Designing a minibinder for an ASCH domain protein

The target is an ASCH domain-containing protein from Arenibacter, and this sequence may be just one domain of it: MENRSAKHMWGDFLEAHPEFASTKDPDTIQFFENENDADRHSQLALNRTKTATSFSLLGIQHRKESLPKIGSFLIIVDGRGNAQCVVRILSSALKPWFSITEEYSRRDGFDNLTQWKNTYWDYFSKQLSPFGRTPQESMIVICVSFEKVYG

The starting binder is a 66-residue miniprotein: MKKKMTPEEKKKERKKKLEEQNEKTNKKMLKEYEKYGGKSDEDYEDFKESLAEVTQFILEQIEQPQ

Predicted structure:
Amino acid sequence: MENRSAKHMWGDFLEAHPEFASTKDPDTIQFFENENDADRHSQLALNRTKTATSFSLLGIQHRKESLPKIGSFLIIVDGRGNAQCVVRILSSALKPWFSITEEYSRRDGFDNLTQWKNTYWDYFSKQLSPFGRTPQESMIVICVSFEKVYG
Amino acid sequence: MKKKMTPEEKKKERKKKLEEQNEKTNKKMLKEYEKYGGKSDEDYEDFKESLAEVTQFILEQIEQPQ
Repeated sequence: MENRSAKHMWGDFLEAHPEFASTKDPDTIQFFENENDADRHSQLALNRTKTATSFSLLGIQHRKESLPKIGSFLIIVDGRGNAQCVVRILSSALKPWFSITEEYSRRDGFDNLTQWKNTYWDYFSKQLSPFGRTPQESMIVICVSFEKVYG
Repeated sequence: MKKKMTPEEKKKERKKKLEEQNEKTNKKMLKEYEKYGGKSDEDYEDFKESLAEVTQFILEQIEQPQ
């Protein structure tokens, strides 16, 4: 783990929770690309308002990335890379975009589904454009739920 | 005494689970499309592409180590 802030937070977490002493160092995650959204959503995770985040399945596949495994830990960072909290992955589900609900949008830390859709459509559009792809109403969203366990 | 599954038996059981998961997921998504999906032929073609992406994602996991 190259992030110094995250390394310190993980060490503090293990000190408080020695039952995880043999756990592999977690990855860090920043919500969104821009600093304002990253800062805001990291604070929402820290205060437990945000318990979910969303990914484009097509985006993950084109970038050849792995999804976080259920039961694994992640360290949430703000837009400047400062660790804010440790979370644990609870579940993951695949849903078409058109089936995302108001309730899910609130778990993802948004005021309403319209705000969620405006933000993620723009975000996924930027993520997909390098691959010649664009968002669609039927695109598959990976809905990941998590719980803050430290911070 | 419990018999331990061989690596091949574990892989076969995992394949069966993932195929069942894929079938359940596709059925659920089709029901959601019937309720909330678009009306045009283009919307349906886009949805079919999305189902194919889901199937690829789920079944690719058959070859992954546990």

The target's site combines a strand surface (Leu94, Lys95, Pro96, Ile140) with helical residues (Leu57, Leu58, Gln61, Phe98, Ser99) and loop residues (Leu67, Arg133, Gln136 to Met139). The binder meets it with two helices.

All structures and binding outcomes here are computed, not measured. Each design is built on and compared with the best so far, called the template.

Problem: I'm tempted to drop M29V. Would that mean missing a better predicted binder?

Solution: No, drop it; predicted binding declines sharply. Met29, in the binder's first helix, lies against the target's Leu94, Pro96 and Ile140. With valine, no reliable complex emerges, perhaps because its short side chain cannot reach this hydrophobic patch.

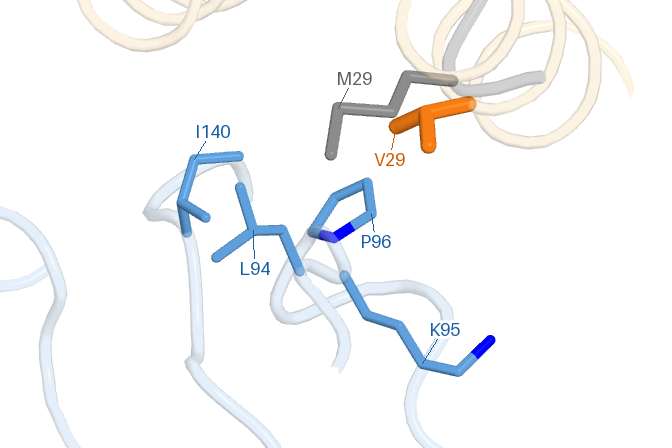
M29V overlaid on the template's pose near target Leu94, Pro96 and Ile140, with the old side chain gray, the new one orange and target residues blue. Dashes in these pictures mark polar contacts in a single prediction; the text follows the consensus of the predictions, so the two can differ.

Problem: Relative to the template, is F57W predicted to be a tighter or a looser binder?

Solution: Much looser. Phe57, in the binder's second helix, touches the target's Leu57 and Leu67. Tryptophan keeps both and adds the target's Gln61, while binder Lys28 no longer sits near the like-charged target Lys95. These contacts do not explain the decline.

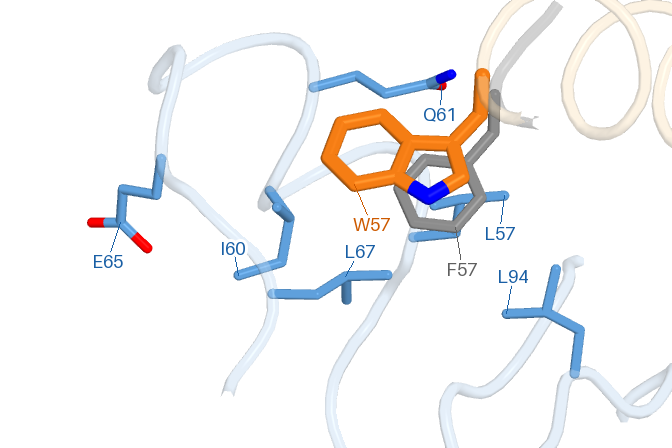
F57W with target Leu57, Gln61, Leu67 and Leu94.

Problem: How should M29F rank against the template in predicted binding?

Solution: Above it. Phenylalanine keeps methionine's contacts with the target's Leu94, Pro96 and Ile140 and also reaches its Lys95. A broad, rigid ring probably covers this strand surface more fully, which would fit valine's poor showing. M29F enters the template.

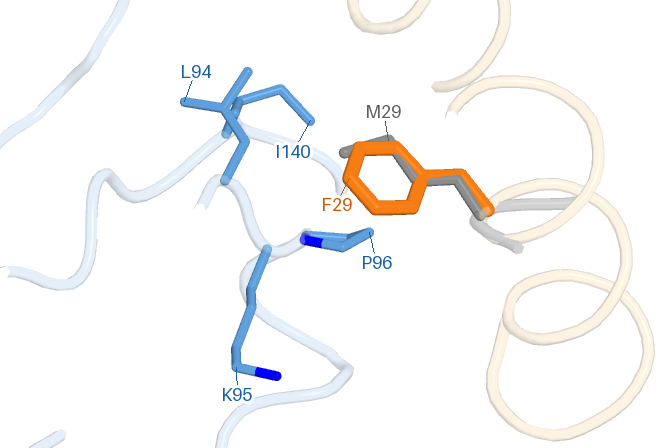
M29F with target Leu94, Lys95, Pro96 and Ile140.

Problem: Would E53W be expected to bind less well than the template?

Solution: Yes, far less well. Glu53, in the binder's second helix, rests on the target's Leu58 and makes a backbone hydrogen bond with its Gln61 and a salt bridge with its Arg133. Tryptophan touches target Leu57, Leu58 and Gln61 but makes neither polar link, and binder Phe47 leaves target Phe98. The bulky ring may disturb how the helix sits.

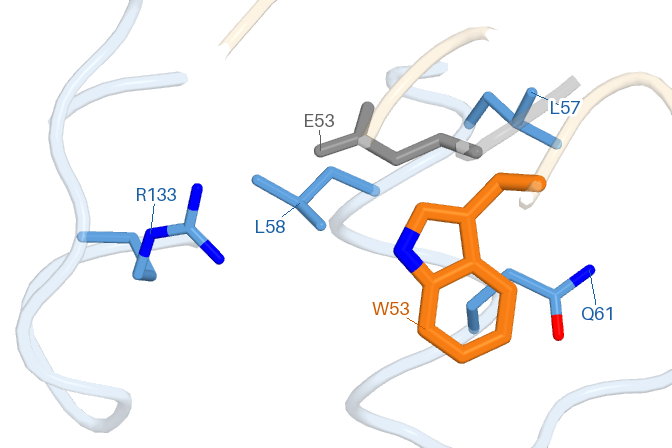
E53W with target Leu57, Leu58, Gln61 and Arg133.

Problem: Suppose I discard Y36V with F57G. Would I miss a better predicted binder?

Solution: No; predicted binding falls steeply. The binder's Tyr36, in the first helix, lies on target Phe98, and its Phe57 now meets target Leu57, Leu67 and Leu94. Without both rings, the placement is uncertain. Glycine may also loosen the helix, but neither change can be blamed alone.

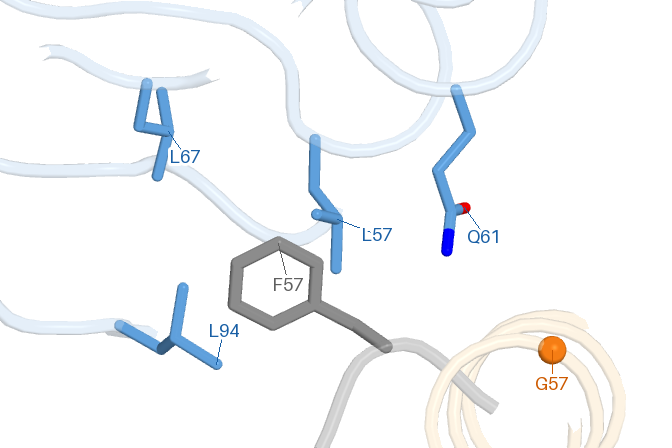
F57G overlaid on the template's pose near target Leu57, Leu67 and Leu94.

Problem: Does S50T with E53K give a tighter or a looser predicted binder?

Solution: Much looser, with no dependable binding geometry. Ser50, in the binder's second helix, hydrogen-bonds to the side chain and backbone of target Ser138 and touches target Ile140. Threonine might crowd that spot, while lysine at 53 could repel the target's Arg133. Either could be responsible.

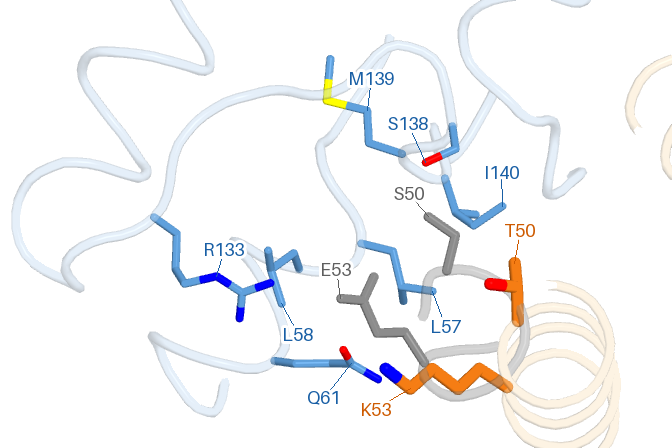
S50T and E53K with target Leu58, Gln61, Arg133, Ser138 and Ile140.

Problem: Where should F57A rank against the template in predicted binding?

Solution: Far below it. Alanine removes the ring that spans the target's Leu57, Leu67 and Leu94, and the binder finds no convincing position. This template appears to rely on that hydrophobic contact.

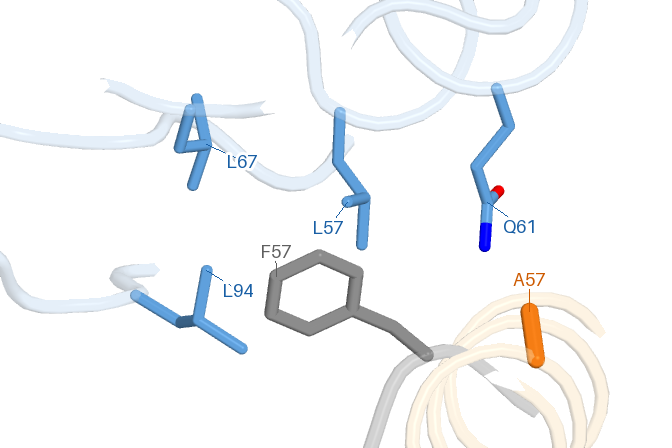
F57A overlaid on the template's pose near target Leu57, Leu67 and Leu94.

Problem: Would Y33F with V54A be expected to bind less well?

Solution: Yes, far less well, and the complex is uncertain. The binder's Tyr33, in the first helix, touches target Phe98, while its Val54, in the second, touches target Leu94 and Ile140. Alanine could leave a gap, or the tyrosine hydroxyl could matter; this pair cannot tell us which.

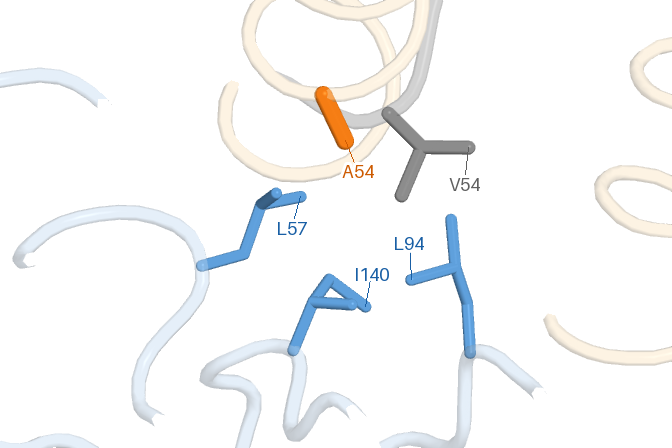
V54A with target Leu57, Leu94 and Ile140.

Problem: I'm inclined to set E32L aside. Would that cost me a better predicted binder?

Solution: No; predicted binding drops sharply. Glu32, in the binder's first helix, hydrogen-bonds to the target's Ser99. Leucine's side chain cannot do this, which may be why no trustworthy complex forms.

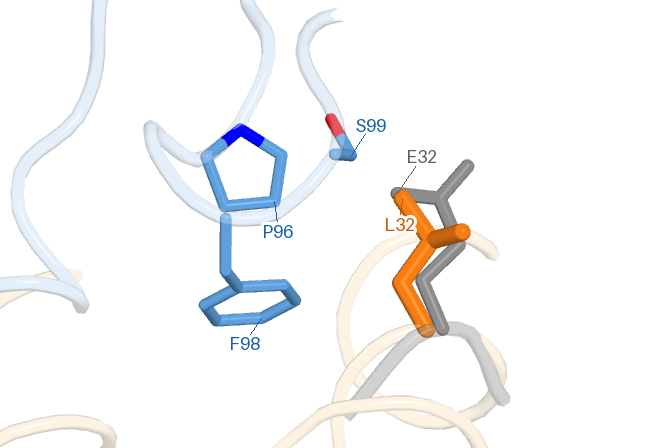
E32L with target Pro96, Phe98 and Ser99.

Problem: Is E49L predicted to bind more tightly or more loosely than the template?

Solution: Far more loosely. Glu49, in the binder's second helix, forms a salt bridge with the target's Arg133, whereas leucine finds no lasting partner. The binder shifts, its Glu53 leaving target Leu58 and its Phe57 leaving target Leu67. The charge pair seems to hold this helix in place.

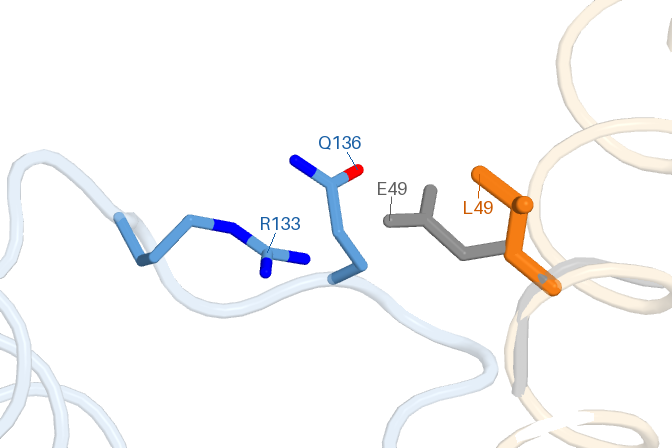
E49L with target Arg133 and Gln136.

Problem: How should E49Y rank against the template in predicted binding?

Solution: Far below it, with no reliable placement. Tyrosine offers a hydroxyl but no negative charge for the target's Arg133. Together with leucine, it suggests that this position needs an acid.

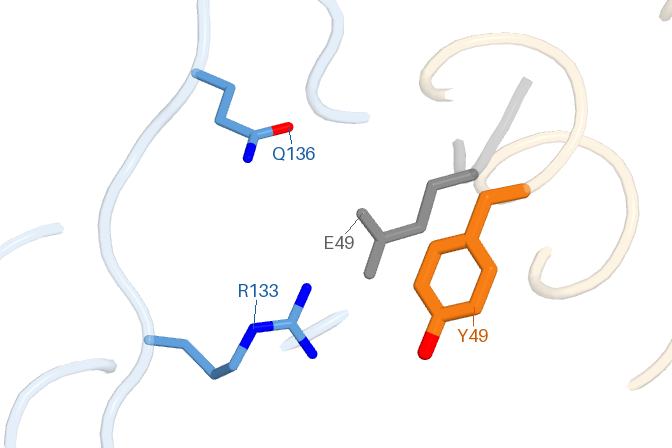
E49Y overlaid on the template's pose near target Arg133 and Gln136.

Problem: Would Y36R be expected to bind less well than the template?

Solution: Yes, far less well. The binder's Tyr36 sets its ring against the target's Phe98, and with arginine the complex becomes doubtful. Arginine can pair with aromatic rings, but a flexible, charged chain seems a poor substitute here.

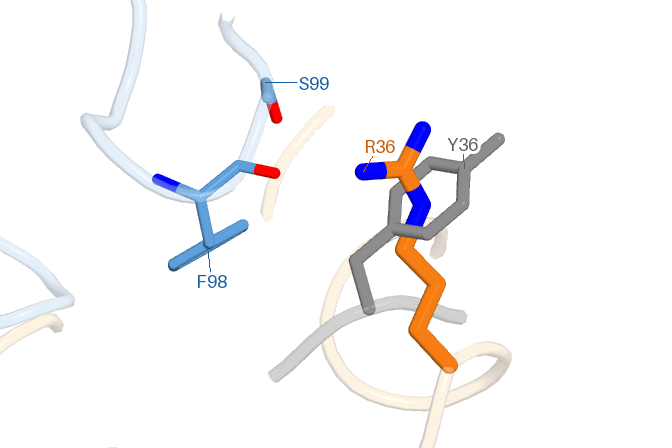
Y36R overlaid on the template's pose near target Phe98 and Ser99.

Problem: I'm tempted to drop E53Q with F57A. Would that mean missing a better predicted binder?

Solution: Yes, keep it; it is predicted to bind better. The binder's Gln53 retains the contact with target Leu58 and the backbone hydrogen bond with target Gln61, but loses the salt bridge to target Arg133. Its Ala57 touches only target Leu57, giving up Leu67 and Leu94. The gain is not explained by these contacts. Since F57A alone fares badly on the same template, glutamine makes the difference when alanine is present, though E53Q alone is untested. Both changes enter the template.

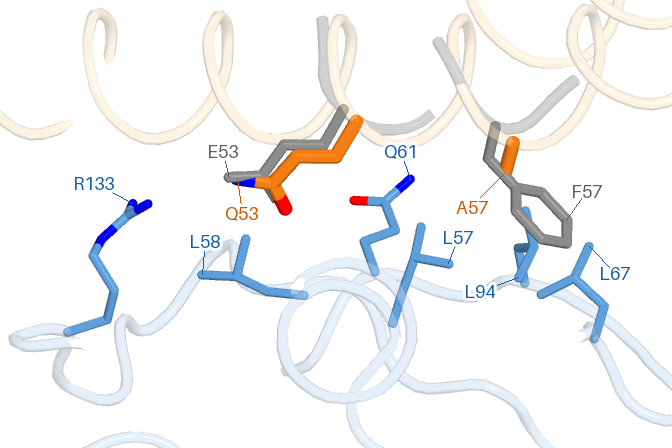
E53Q and F57A with target Leu57, Leu58, Gln61, Leu67, Leu94 and Arg133.

Problem: On this new template, is Y36R a tighter or a looser predicted binder?

Solution: Much looser. The binder's Tyr36 still rests on target Phe98, and arginine again leaves the placement unresolved. The changes in the second helix apparently do not relieve the need for this ring.

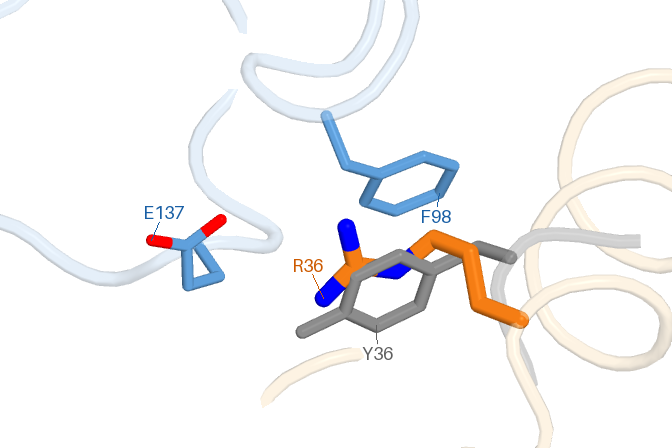
Y36R with target Phe98 and Glu137.

Problem: Where should Q53M rank against the template in predicted binding?

Solution: Far below it, without a credible complex. The binder's Gln53 meets target Leu58 and shares a backbone hydrogen bond with target Gln61. Methionine is similar in length but lacks the amide. As with tryptophan, a hydrophobic side chain seems ill suited here despite the nearby leucines.

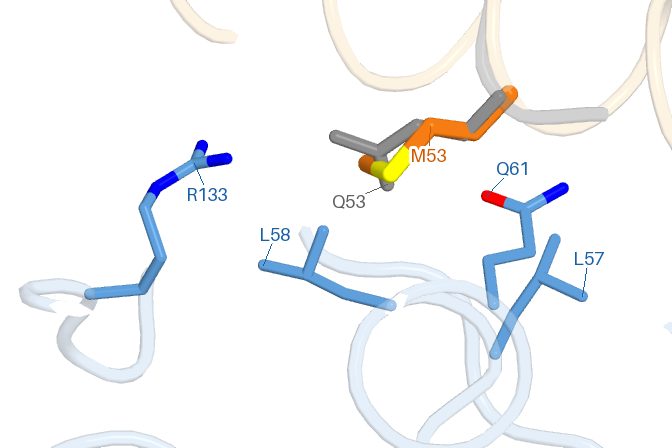
Q53M with target Leu57, Leu58, Gln61 and Arg133.

Problem: Would Y36R with Q64E be expected to bind less well?

Solution: Yes, far less well, and the binder's position is uncertain. Gln64, in a loop near the binder's end, has no stable contact with the target. Replacing the ring beside target Phe98 is costly enough by itself, and the added glutamate does not rescue it.

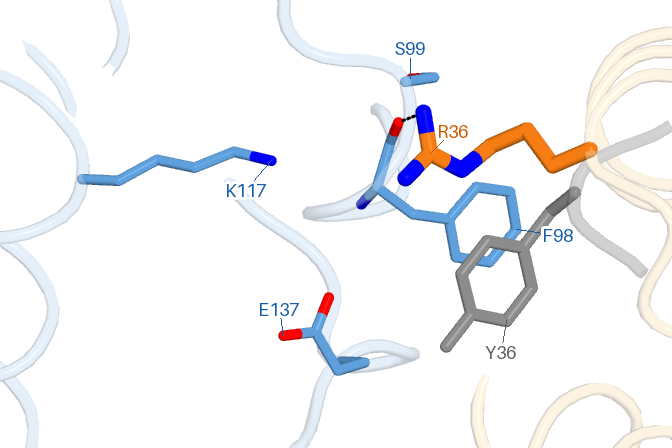
Y36R with target Phe98, Ser99, Lys117 and Glu137.

Problem: Suppose I discard Y33F with Y36R. Would I miss a better predicted binder?

Solution: No; predicted binding declines steeply. Both binder tyrosines touch the target's Phe98, and changing them yields no dependable complex. Because Y36R does the same alone, the effect of Y33F remains unknown.

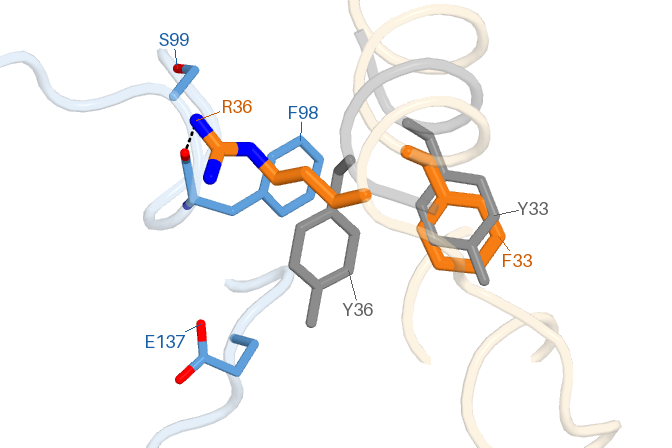
Y33F and Y36R with target Phe98, Ser99 and Glu137.

Problem: Is L30R predicted to be a tighter or a looser binder?

Solution: Much looser. Leu30, in the binder's first helix, makes no persistent target contact, yet arginine leaves the complex in doubt. Interface contacts offer no explanation; the leucine may help hold the binder's own helices together.

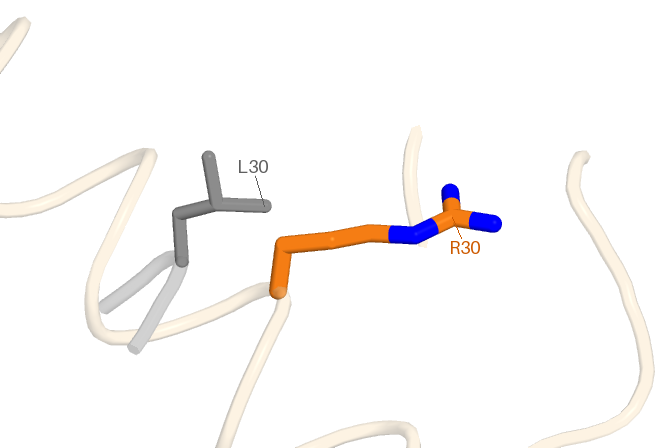
L30R, with no target residue close enough to be drawn.

Problem: How should K35E with G38P rank against the template in predicted binding?

Solution: Below it. Binder position 35, in the first helix, has no steady target contact as lysine or glutamate. In the following loop, Pro38 reaches target Phe98 and Glu137, which glycine does not, and binder Asp46 gains a hydrogen bond to target Gln136. However, binder Tyr36 leaves target Phe98, and binder Asp46 and Phe47 lose their backbone hydrogen bonds with target Ser138. Proline may reshape the loop at their expense, though the two changes are not tested separately.

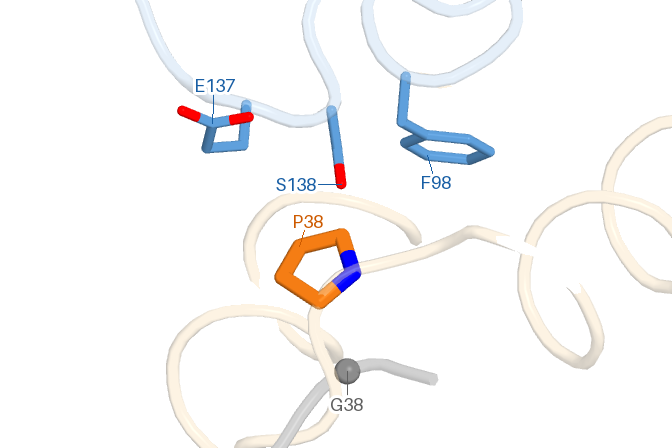
G38P with target Phe98, Glu137 and Ser138.

The best design overall carries M29F, E53Q and F57A. It is predicted to bind far better than the starting binder, with a confidently modelled interface.

Its sequence is: MKKKMTPEEKKKERKKKLEEQNEKTNKKFLKEYEKYGGKSDEDYEDFKESLAQVTQAILEQIEQPQ

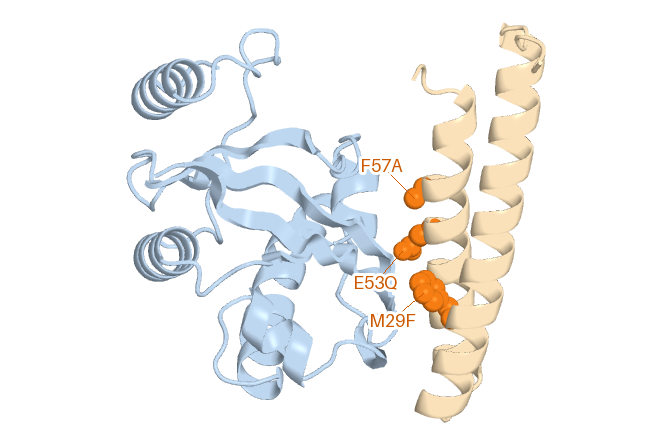
The final complex, with the target pale blue, the binder pale orange and side chains that differ from the start as orange spheres.

What does this target want? The predictions favor a large hydrophobic side chain at binder position 29, with phenylalanine the best of those tried, over the target's Leu94, Lys95, Pro96 and Ile140. Binder Val54 shares this patch. Around the target's Phe98, the favored design keeps the aromatic Tyr33, Tyr36 and Phe47, although only position 36 is tested alone.

The predictions also favor polar partners around these patches: binder Glu32 for target Ser99, and binder Glu49 for target Arg133. Binder Asp46, Phe47 and Ser50 supply hydrogen bonds to target Ser138. Binder positions 53 and 57 are best chosen together, since alanine at 57 is favored beside glutamine at 53 but not beside glutamate.

The predictions argue against valine at 29, arginine at 30 or 36, uncharged hydrophobic replacements for the acids at 32 and 49, methionine or tryptophan at 53, and tryptophan at 57. Added contacts alone do not promise better predicted binding, especially when established ones are lost.